# Side-chain swaps in a nanobody designed against a phosphopantetheine-containing protein

The target is a phosphopantetheine-containing protein from Actinomycetes.

Target sequence: MAVYEGAVAQVWADVIGVDVSEVDTVTSFFDVGGNSFLLIKLVDELNSVLGIETDIVALLEYSTIEEFVAHCNSRLDRAESEPA

Starting nanobody, numbered sequentially: QVQLQESGGGLVQAGGSLRLSCAASGTILSNNIAGWYRQAPGKEREFVATINTDGDTVYADSVKGRFTISRDNAKNTVYLQMNSLKPEDTAVYYCAVIQLGERSGRDWSVYWGQGTQVTVSS

Backbone model:
Amino acid sequence: MAVYEGAVAQVWADVIGVDVSEVDTVTSFFDVGGNSFLLIKLVDELNSVLGIETDIVALLEYSTIEEFVAHCNSRLDRAESEPA
Amino acid sequence: QVQLQESGGGLVQAGGSLRLSCAASGTILSNNIAGWYRQAPGKEREFVATINTDGDTVYADSVKGRFTISRDNAKNTVYLQMNSLKPEDTAVYYCAVIQLGERSGRDWSVYWGQGTQVTVSS
């Protein structure tokens, strides 16, 4: 199932405790008030609410919503293809 | 800056147990997140478990109830107790330590160990 920026932004906003209007998709989680404690909560919420399998390393490597969503959807596409 | 060494892997029969250890050395920040990942041949690296310095944990669904992550902050060592092992648990297990910068977390680093082989025979 495809991952959407709006759904991810809402989870970020809920975890950080801000209005979703304060979460833009090109700003890092840490620049909008995230910290290491919230990372574990964010992983839990993303996995439970969106039904995905993410982890802290992925969130750090793809630390904006735009990057994270692109990464998640790219993984779905690769799962249907043979590895190179 | 940070060096990780896994130990405790090996060959075990299905249903058995193993305990992995990951010793961290170098410049270790007091606020870090440690974890275990695994990679089987031909597959992507898979998340197994993480633990922060306060003891909060997250597990992959495939290992919940069978694996337990723990840490000894004074020794900078992270453990993974693996019980009820299955052939599908066969993989190279990697320790990871994630360190965040002092302020916003913009300066983060992830350090990986060299891996330890776990083989579960049927």

All structures and binding outcomes here are computed predictions, not measurements.

## Trial 1

After swapping the binder's asparagine 31 to glutamine and tryptophan 108 to tyrosine, the modelled interface is about as stable as before. In CDR1, Gln31 loses a hydrogen bond to target Ser36. In CDR3, Tyr108 leaves target Glu61 but keeps Leu60 and hydrogen-bonds to its backbone, possibly compensating. The starting design remains the template, the best design so far.

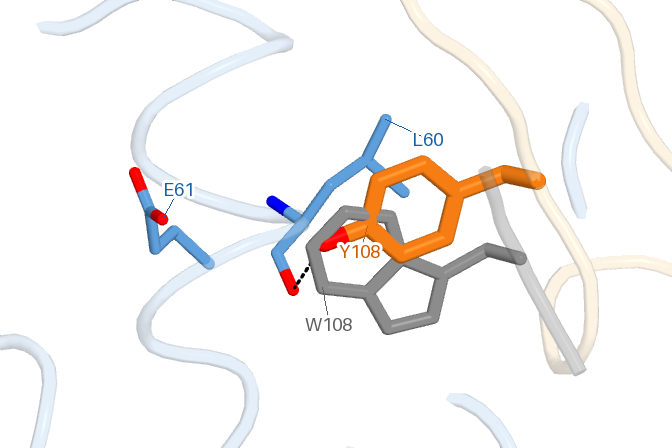
Tryptophan 108 to tyrosine beside target Leu60 and Glu61, with the old side chain gray, the new one orange and target residues blue. Dashes in these pictures mark polar contacts in a single prediction; only those that persist from model to model count as bonds in the text.

## Trial 2

Tryptophan 108 to phenylalanine and valine 110 to isoleucine: essentially no predicted change in binding. The smaller ring keeps target Leu60 but loses Glu61, while binder Ile110 fits more closely against target Val57 and Leu60. These CDR3 changes may cancel, and neither is kept.

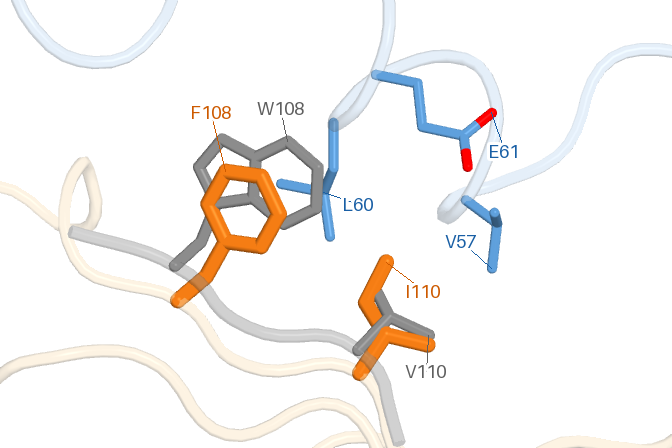
Tryptophan 108 to phenylalanine and valine 110 to isoleucine, with target Val57, Leu60 and Glu61.

## Trial 3

With isoleucine 33 to tryptophan and aspartate 56 to glutamate, predicted affinity holds. Bulky Trp33 in CDR1 reaches target Ile40 as well as Ile56, but binder Asn31 and Ile98 lose target Ser36 and Ile56, respectively. Glu56 in CDR2 stays peripheral. The template is unchanged.

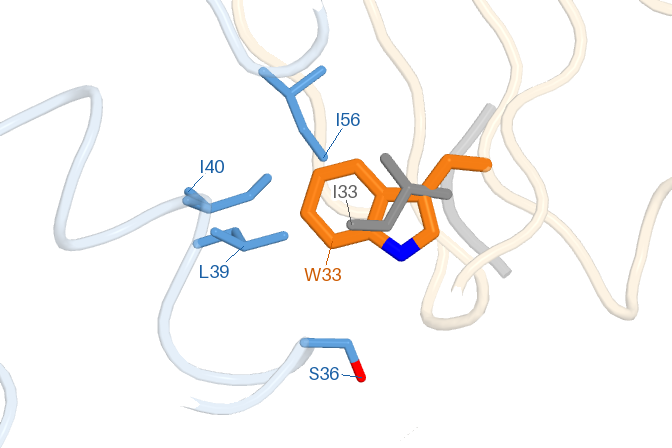
Isoleucine 33 to tryptophan, with target Ser36, Leu39, Ile40 and Ile56.

## Trial 4

When aspartate 56 to tryptophan and glycine 105 to asparagine are applied, binding is expected to persist unchanged. Binder Trp56 settles against target Phe37, and Asn105 in CDR3 against target Phe30. This added packing brings no evident benefit, and the template stays.

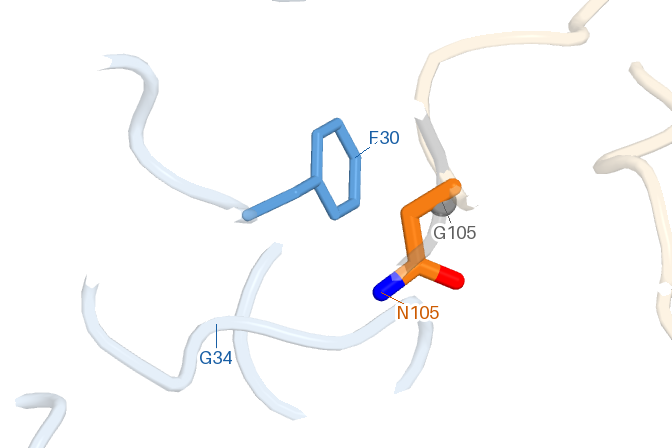
Glycine 105 to asparagine, with target Phe30 and Gly34.

## Trial 5

After asparagine 31 to arginine, aspartate 54 to glutamate and glutamine 99 to valine, the modelled interface is plausibly as stable as before. Binder Arg31 gives up the hydrogen bond to target Ser36, Glu54 only grazes target Phe37, and Val99 makes no lasting contact. Binder Thr50 picks up target Ile40. No swap is retained.

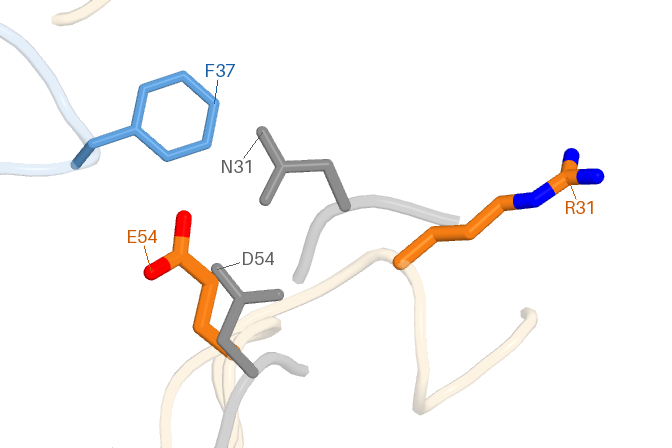
Asparagine 31 to arginine and aspartate 54 to glutamate, with target Phe37 and the old binder overlaid on the new pose.

## Trial 6

Asparagine 31 to threonine and arginine 106 to asparagine: no appreciable change in computed binding. Binder Thr31 loses target Ser36, and Asn106 brushes target Phe30. The nanobody shifts, bonding its Gly101 and Asp61 backbones to target Ser36 and Glu53, while its Trp108 leaves target Glu61. The template stands, though three tolerated replacements suggest that its Asn31 hydrogen bond is dispensable.

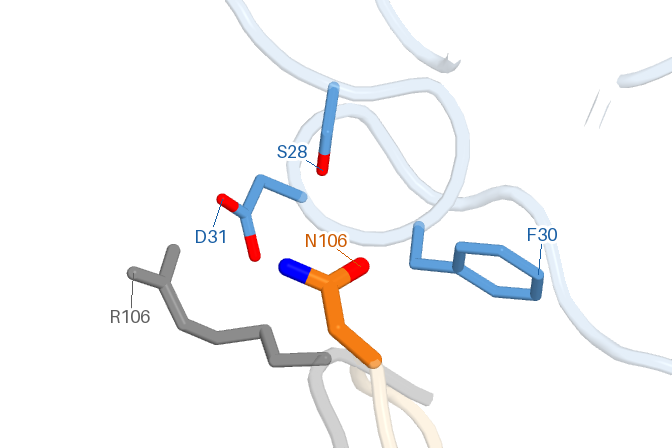
Arginine 106 to asparagine, with target Ser28, Phe30 and Asp31.

## Trial 7

Following aspartate 56 to isoleucine, serine 104 to glycine and glycine 105 to aspartate, predicted affinity holds. Binder Ile56 rests on target Phe37, and Gly104 remains marginal. Binder Asp105 lies against target Phe30 and hydrogen-bonds to Ser28 and Ser63, but repulsion from nearby target Asp31 may offset these gains. Nothing is carried forward.

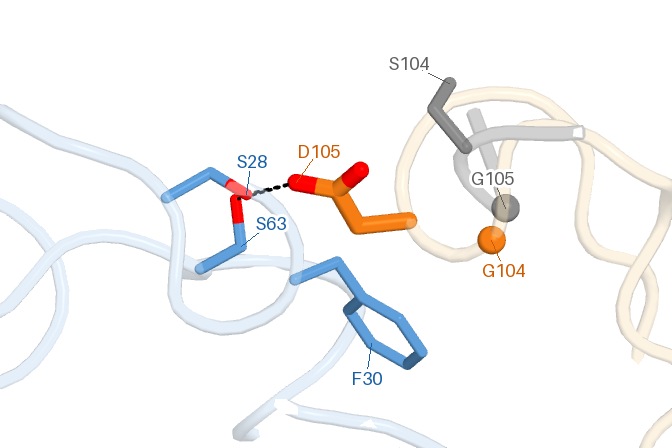
Glycine 105 to aspartate and serine 104 to glycine, with target Ser28, Phe30 and Ser63 and the old binder overlaid on the new pose.

## Trial 8

When aspartate 54 to valine and serine 109 to histidine are applied, binding is expected to strengthen. Val54 in CDR2 meets target Phe37, whereas the aspartate had no stable partner. Binder His109 does not engage the target, so covering the aromatic ring with a nonpolar side chain is the likelier cause. Both swaps enter the template.

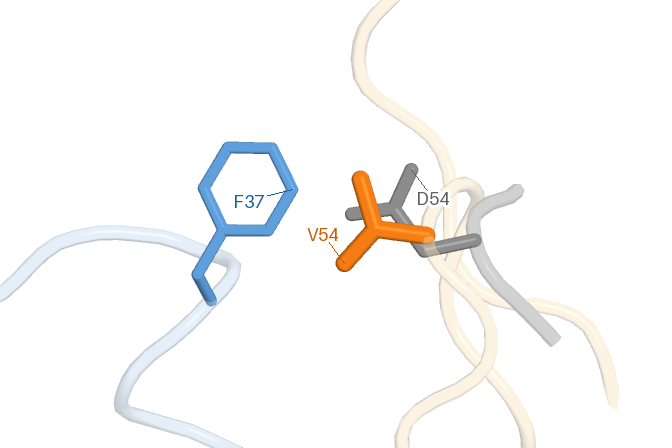
Aspartate 54 to valine, with target Phe37.

## Trial 9

The interface after threonine 50 to alanine and leucine 100 to isoleucine is predicted to be far more stable. Ile100 in CDR3 keeps target Ser36 and Leu60 and adds Phe30, while Ala50 in CDR2 only skims target Ile40. Branching nearer the backbone may suit this largely hydrophobic patch, although the two effects are not separated. Both swaps are kept.

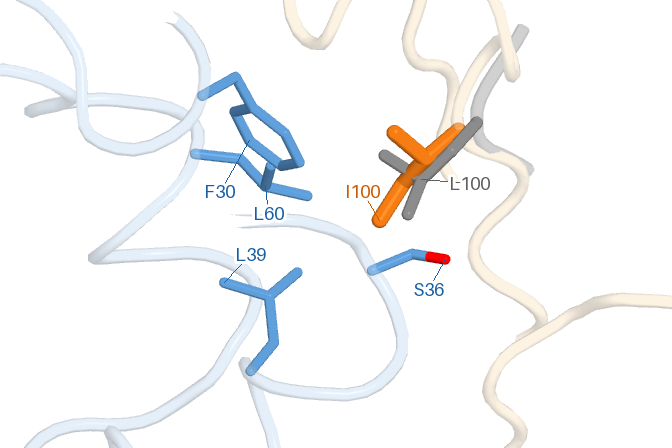
Leucine 100 to isoleucine, with target Phe30, Ser36, Leu39 and Leu60.

## Trial 10

Aspartate 56 to asparagine and isoleucine 100 to aspartate: a worse predicted binder. Asn56 preserves contact with target Ile40, but Asp100 disengages from target Phe30, Ser36 and Leu60. A carboxylate is costly to remove from water, which probably makes it unsuitable here. The template keeps Asp56 and Ile100.

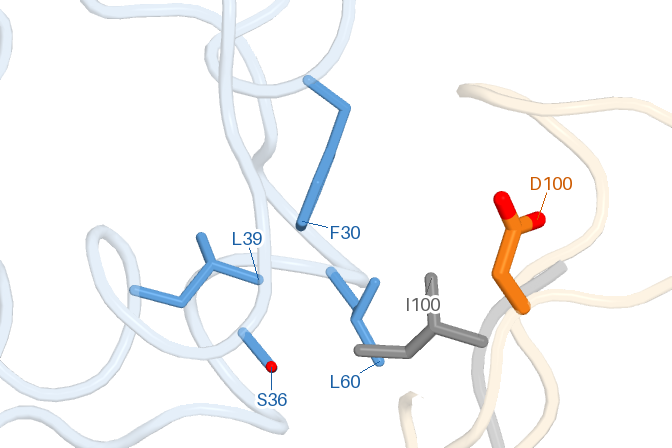
Isoleucine 100 to aspartate, with target Phe30, Ser36, Leu39 and Leu60.

## Trial 11

As a result of leucine 29 to isoleucine, valine 58 to glycine and glycine 105 to aspartate, predicted affinity increases. Binder Ile29 makes no lasting contact, and Gly58 sheds most of the packing against target Ile40, Val43 and Asp44. Binder Asp105 hydrogen-bonds to target Ser28 and the backbone of Phe29 and Phe30. These two begin a helix, where free amide groups typically welcome a carboxylate. The backbone bonds are absent in trial 7, which may explain the different outcome. All three swaps join the template.

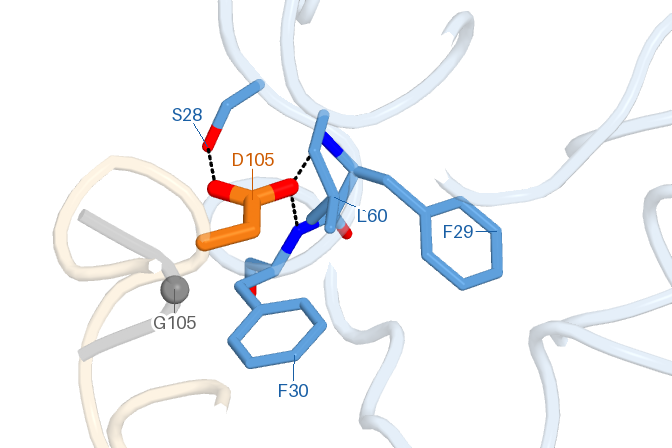
Glycine 105 to aspartate, with target Ser28, Phe29, Phe30 and Leu60.

## Trial 12

When isoleucine 33 to leucine, glycine 58 to lysine and aspartate 105 to alanine are applied, binding is expected to weaken greatly. The nanobody cannot be placed reliably, so its contacts are unknown. Alanine cannot reproduce the aspartate's hydrogen bonds, but either other swap could contribute. All are discarded.

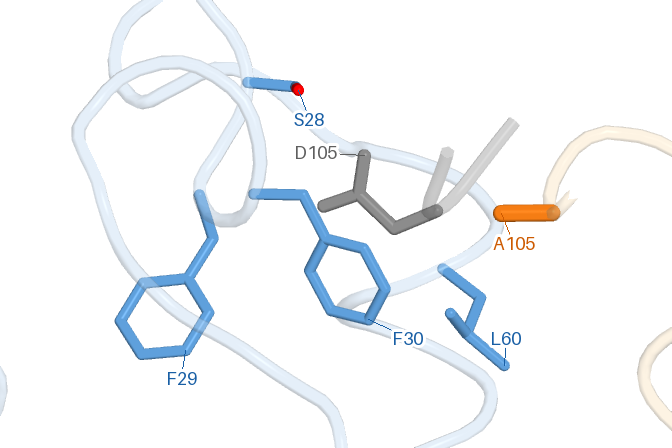
Aspartate 105 to alanine, overlaid on the template's pose, with target Ser28, Phe29 and Phe30.

## Trial 13

After valine 54 to glutamate, glycine 58 to valine and aspartate 105 to glycine, the modelled interface is less stable. Binder Glu54 still meets target Phe37, and Val58 regains its former packing. This apparently cannot make up for the hydrogen bonds lost at binder position 105, though the new charge may also cost something. The template stays.

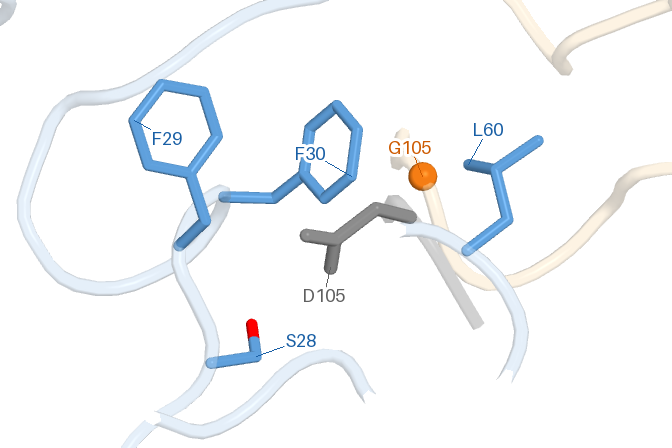
Aspartate 105 to glycine, with target Ser28, Phe29 and Phe30.

## Trial 14

Valine 54 to aspartate, aspartate 56 to threonine and tryptophan 108 to phenylalanine: a poorer predicted binder. Phe108 still lies on target Leu60 and Glu61 but, lacking the indole NH, loses the bond to the Leu60 backbone. Binder Asp54 puts a charge against target Phe37, and Thr56 remains peripheral. Both the lost bond and the charge may matter, and no swap is kept.

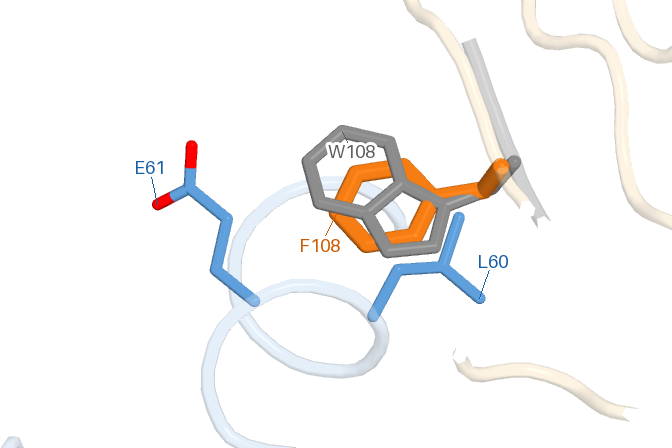
Tryptophan 108 to phenylalanine, with target Leu60 and Glu61.

## Trial 15

As a result of threonine 53 to tyrosine and tryptophan 108 to glutamate, computed affinity decreases sharply. No trustworthy binding arrangement emerges, so any explanation is tentative. Binder Glu108 would remove aromatic cover from target Leu60 and bring like charge near Glu61, while Tyr53 in CDR2 might crowd target Phe37. Both are dropped.

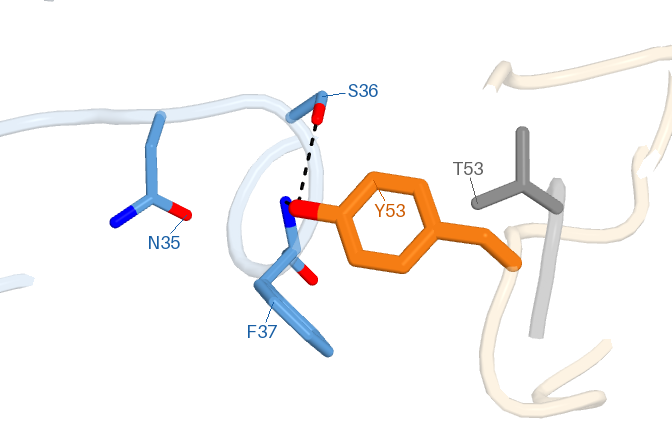
Threonine 53 to tyrosine, with target Asn35, Ser36 and Phe37.

## Trial 16

When aspartate 56 to tryptophan and arginine 106 to lysine are applied, binding is expected to weaken. The template's Arg106 forms a salt bridge with target Asp31, whereas lysine, despite its equal charge, hydrogen-bonds to target Ser63 instead. Binder Trp56 rests on target Phe37, as in the neutral trial 4, so the lost bridge is the likelier cause. Neither swap is adopted.

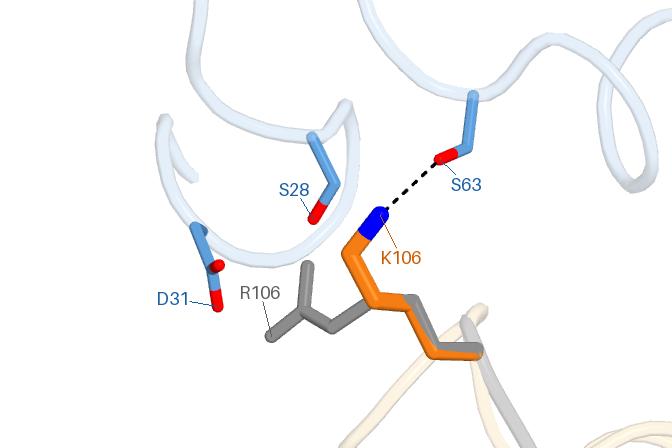
Arginine 106 to lysine, with target Ser28, Asp31 and Ser63.

## Trial 17

The interface after threonine 53 to serine, serine 104 to arginine and aspartate 105 to tyrosine is predicted to be less stable. Binder Ser53 stays marginal, Arg104 leans on target Phe30, and Tyr105 covers target Ser28, Phe30 and Asp31. This packing seems a poor exchange for the hydrogen bonds of binder Asp105 and Trp108, which disappear. The template is retained.

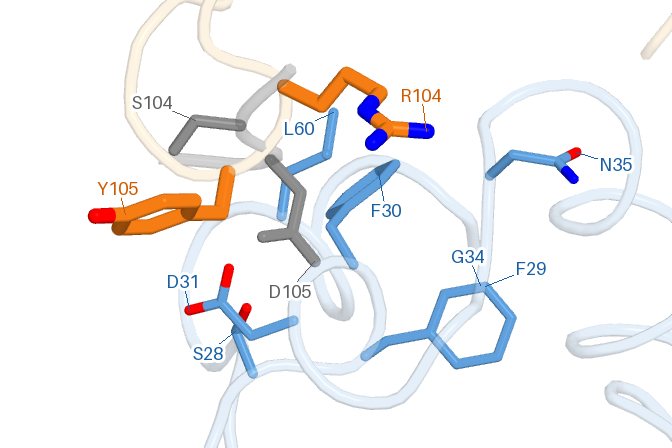
Aspartate 105 to tyrosine and serine 104 to arginine, with target Ser28, Phe29, Phe30 and Asp31.

## Trial 18

Alanine 50 to threonine and aspartate 105 to leucine: a far worse predicted binder. Thr50 touches target Ile40 as alanine does. Binder Leu105 stays against target Phe30 but forfeits the aspartate's hydrogen bonds, and binder Ile100 loses that same ring. These losses plausibly explain the decline, although Thr50 may share responsibility. Neither swap is kept.

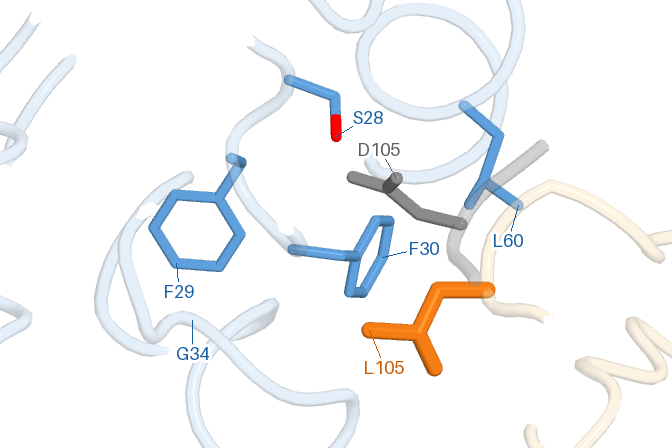
Aspartate 105 to leucine, with target Ser28, Phe29 and Phe30.

## The best design and what the target favors

The best design carries the swaps of trials 8, 9 and 11. Its interface is modelled with confidence, and it is predicted to bind far better than the starting nanobody.

Final sequence: QVQLQESGGGLVQAGGSLRLSCAASGTIISNNIAGWYRQAPGKEREFVAAINTVGDTGYADSVKGRFTISRDNAKNTVYLQMNSLKPEDTAVYYCAVIQIGERSDRDWHVYWGQGTQVTVSS

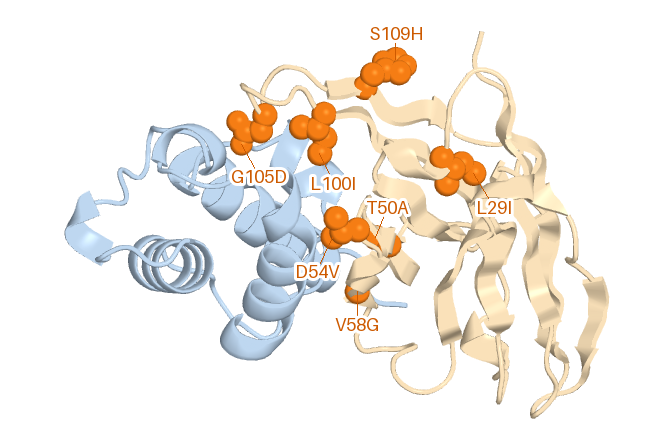
The final complex, with the target pale blue, the binder pale orange and side chains that differ from the start as orange spheres.

The predictions favor compact nonpolar side chains on the target's hydrophobic surface: binder Ile100 against target Phe30 and Leu60, Val54 against target Phe37, and Ala50 beside target Ile40. They also favor specific polar partners in CDR3: Asp105 for target Ser28 and the adjoining helix backbone, Arg106 for target Asp31, and Trp108 to cover target Leu60 and bond to its backbone. Because swaps come in groups, these assignments are inferences.

Other contacts are never varied. Binder Tyr37 and Phe47 meet target Asp55, binder Glu44 pairs with target Arg75 and Arg78, and binder Ile98 lies on target Ile56 and Val57.

The predictions disfavor acidic residues at binder positions 100 and 108, and probably 54. They also disfavor giving up the hydrogen bonds of Asp105 for packing, and show no clear reward for extra bulk at binder positions 33 and 56.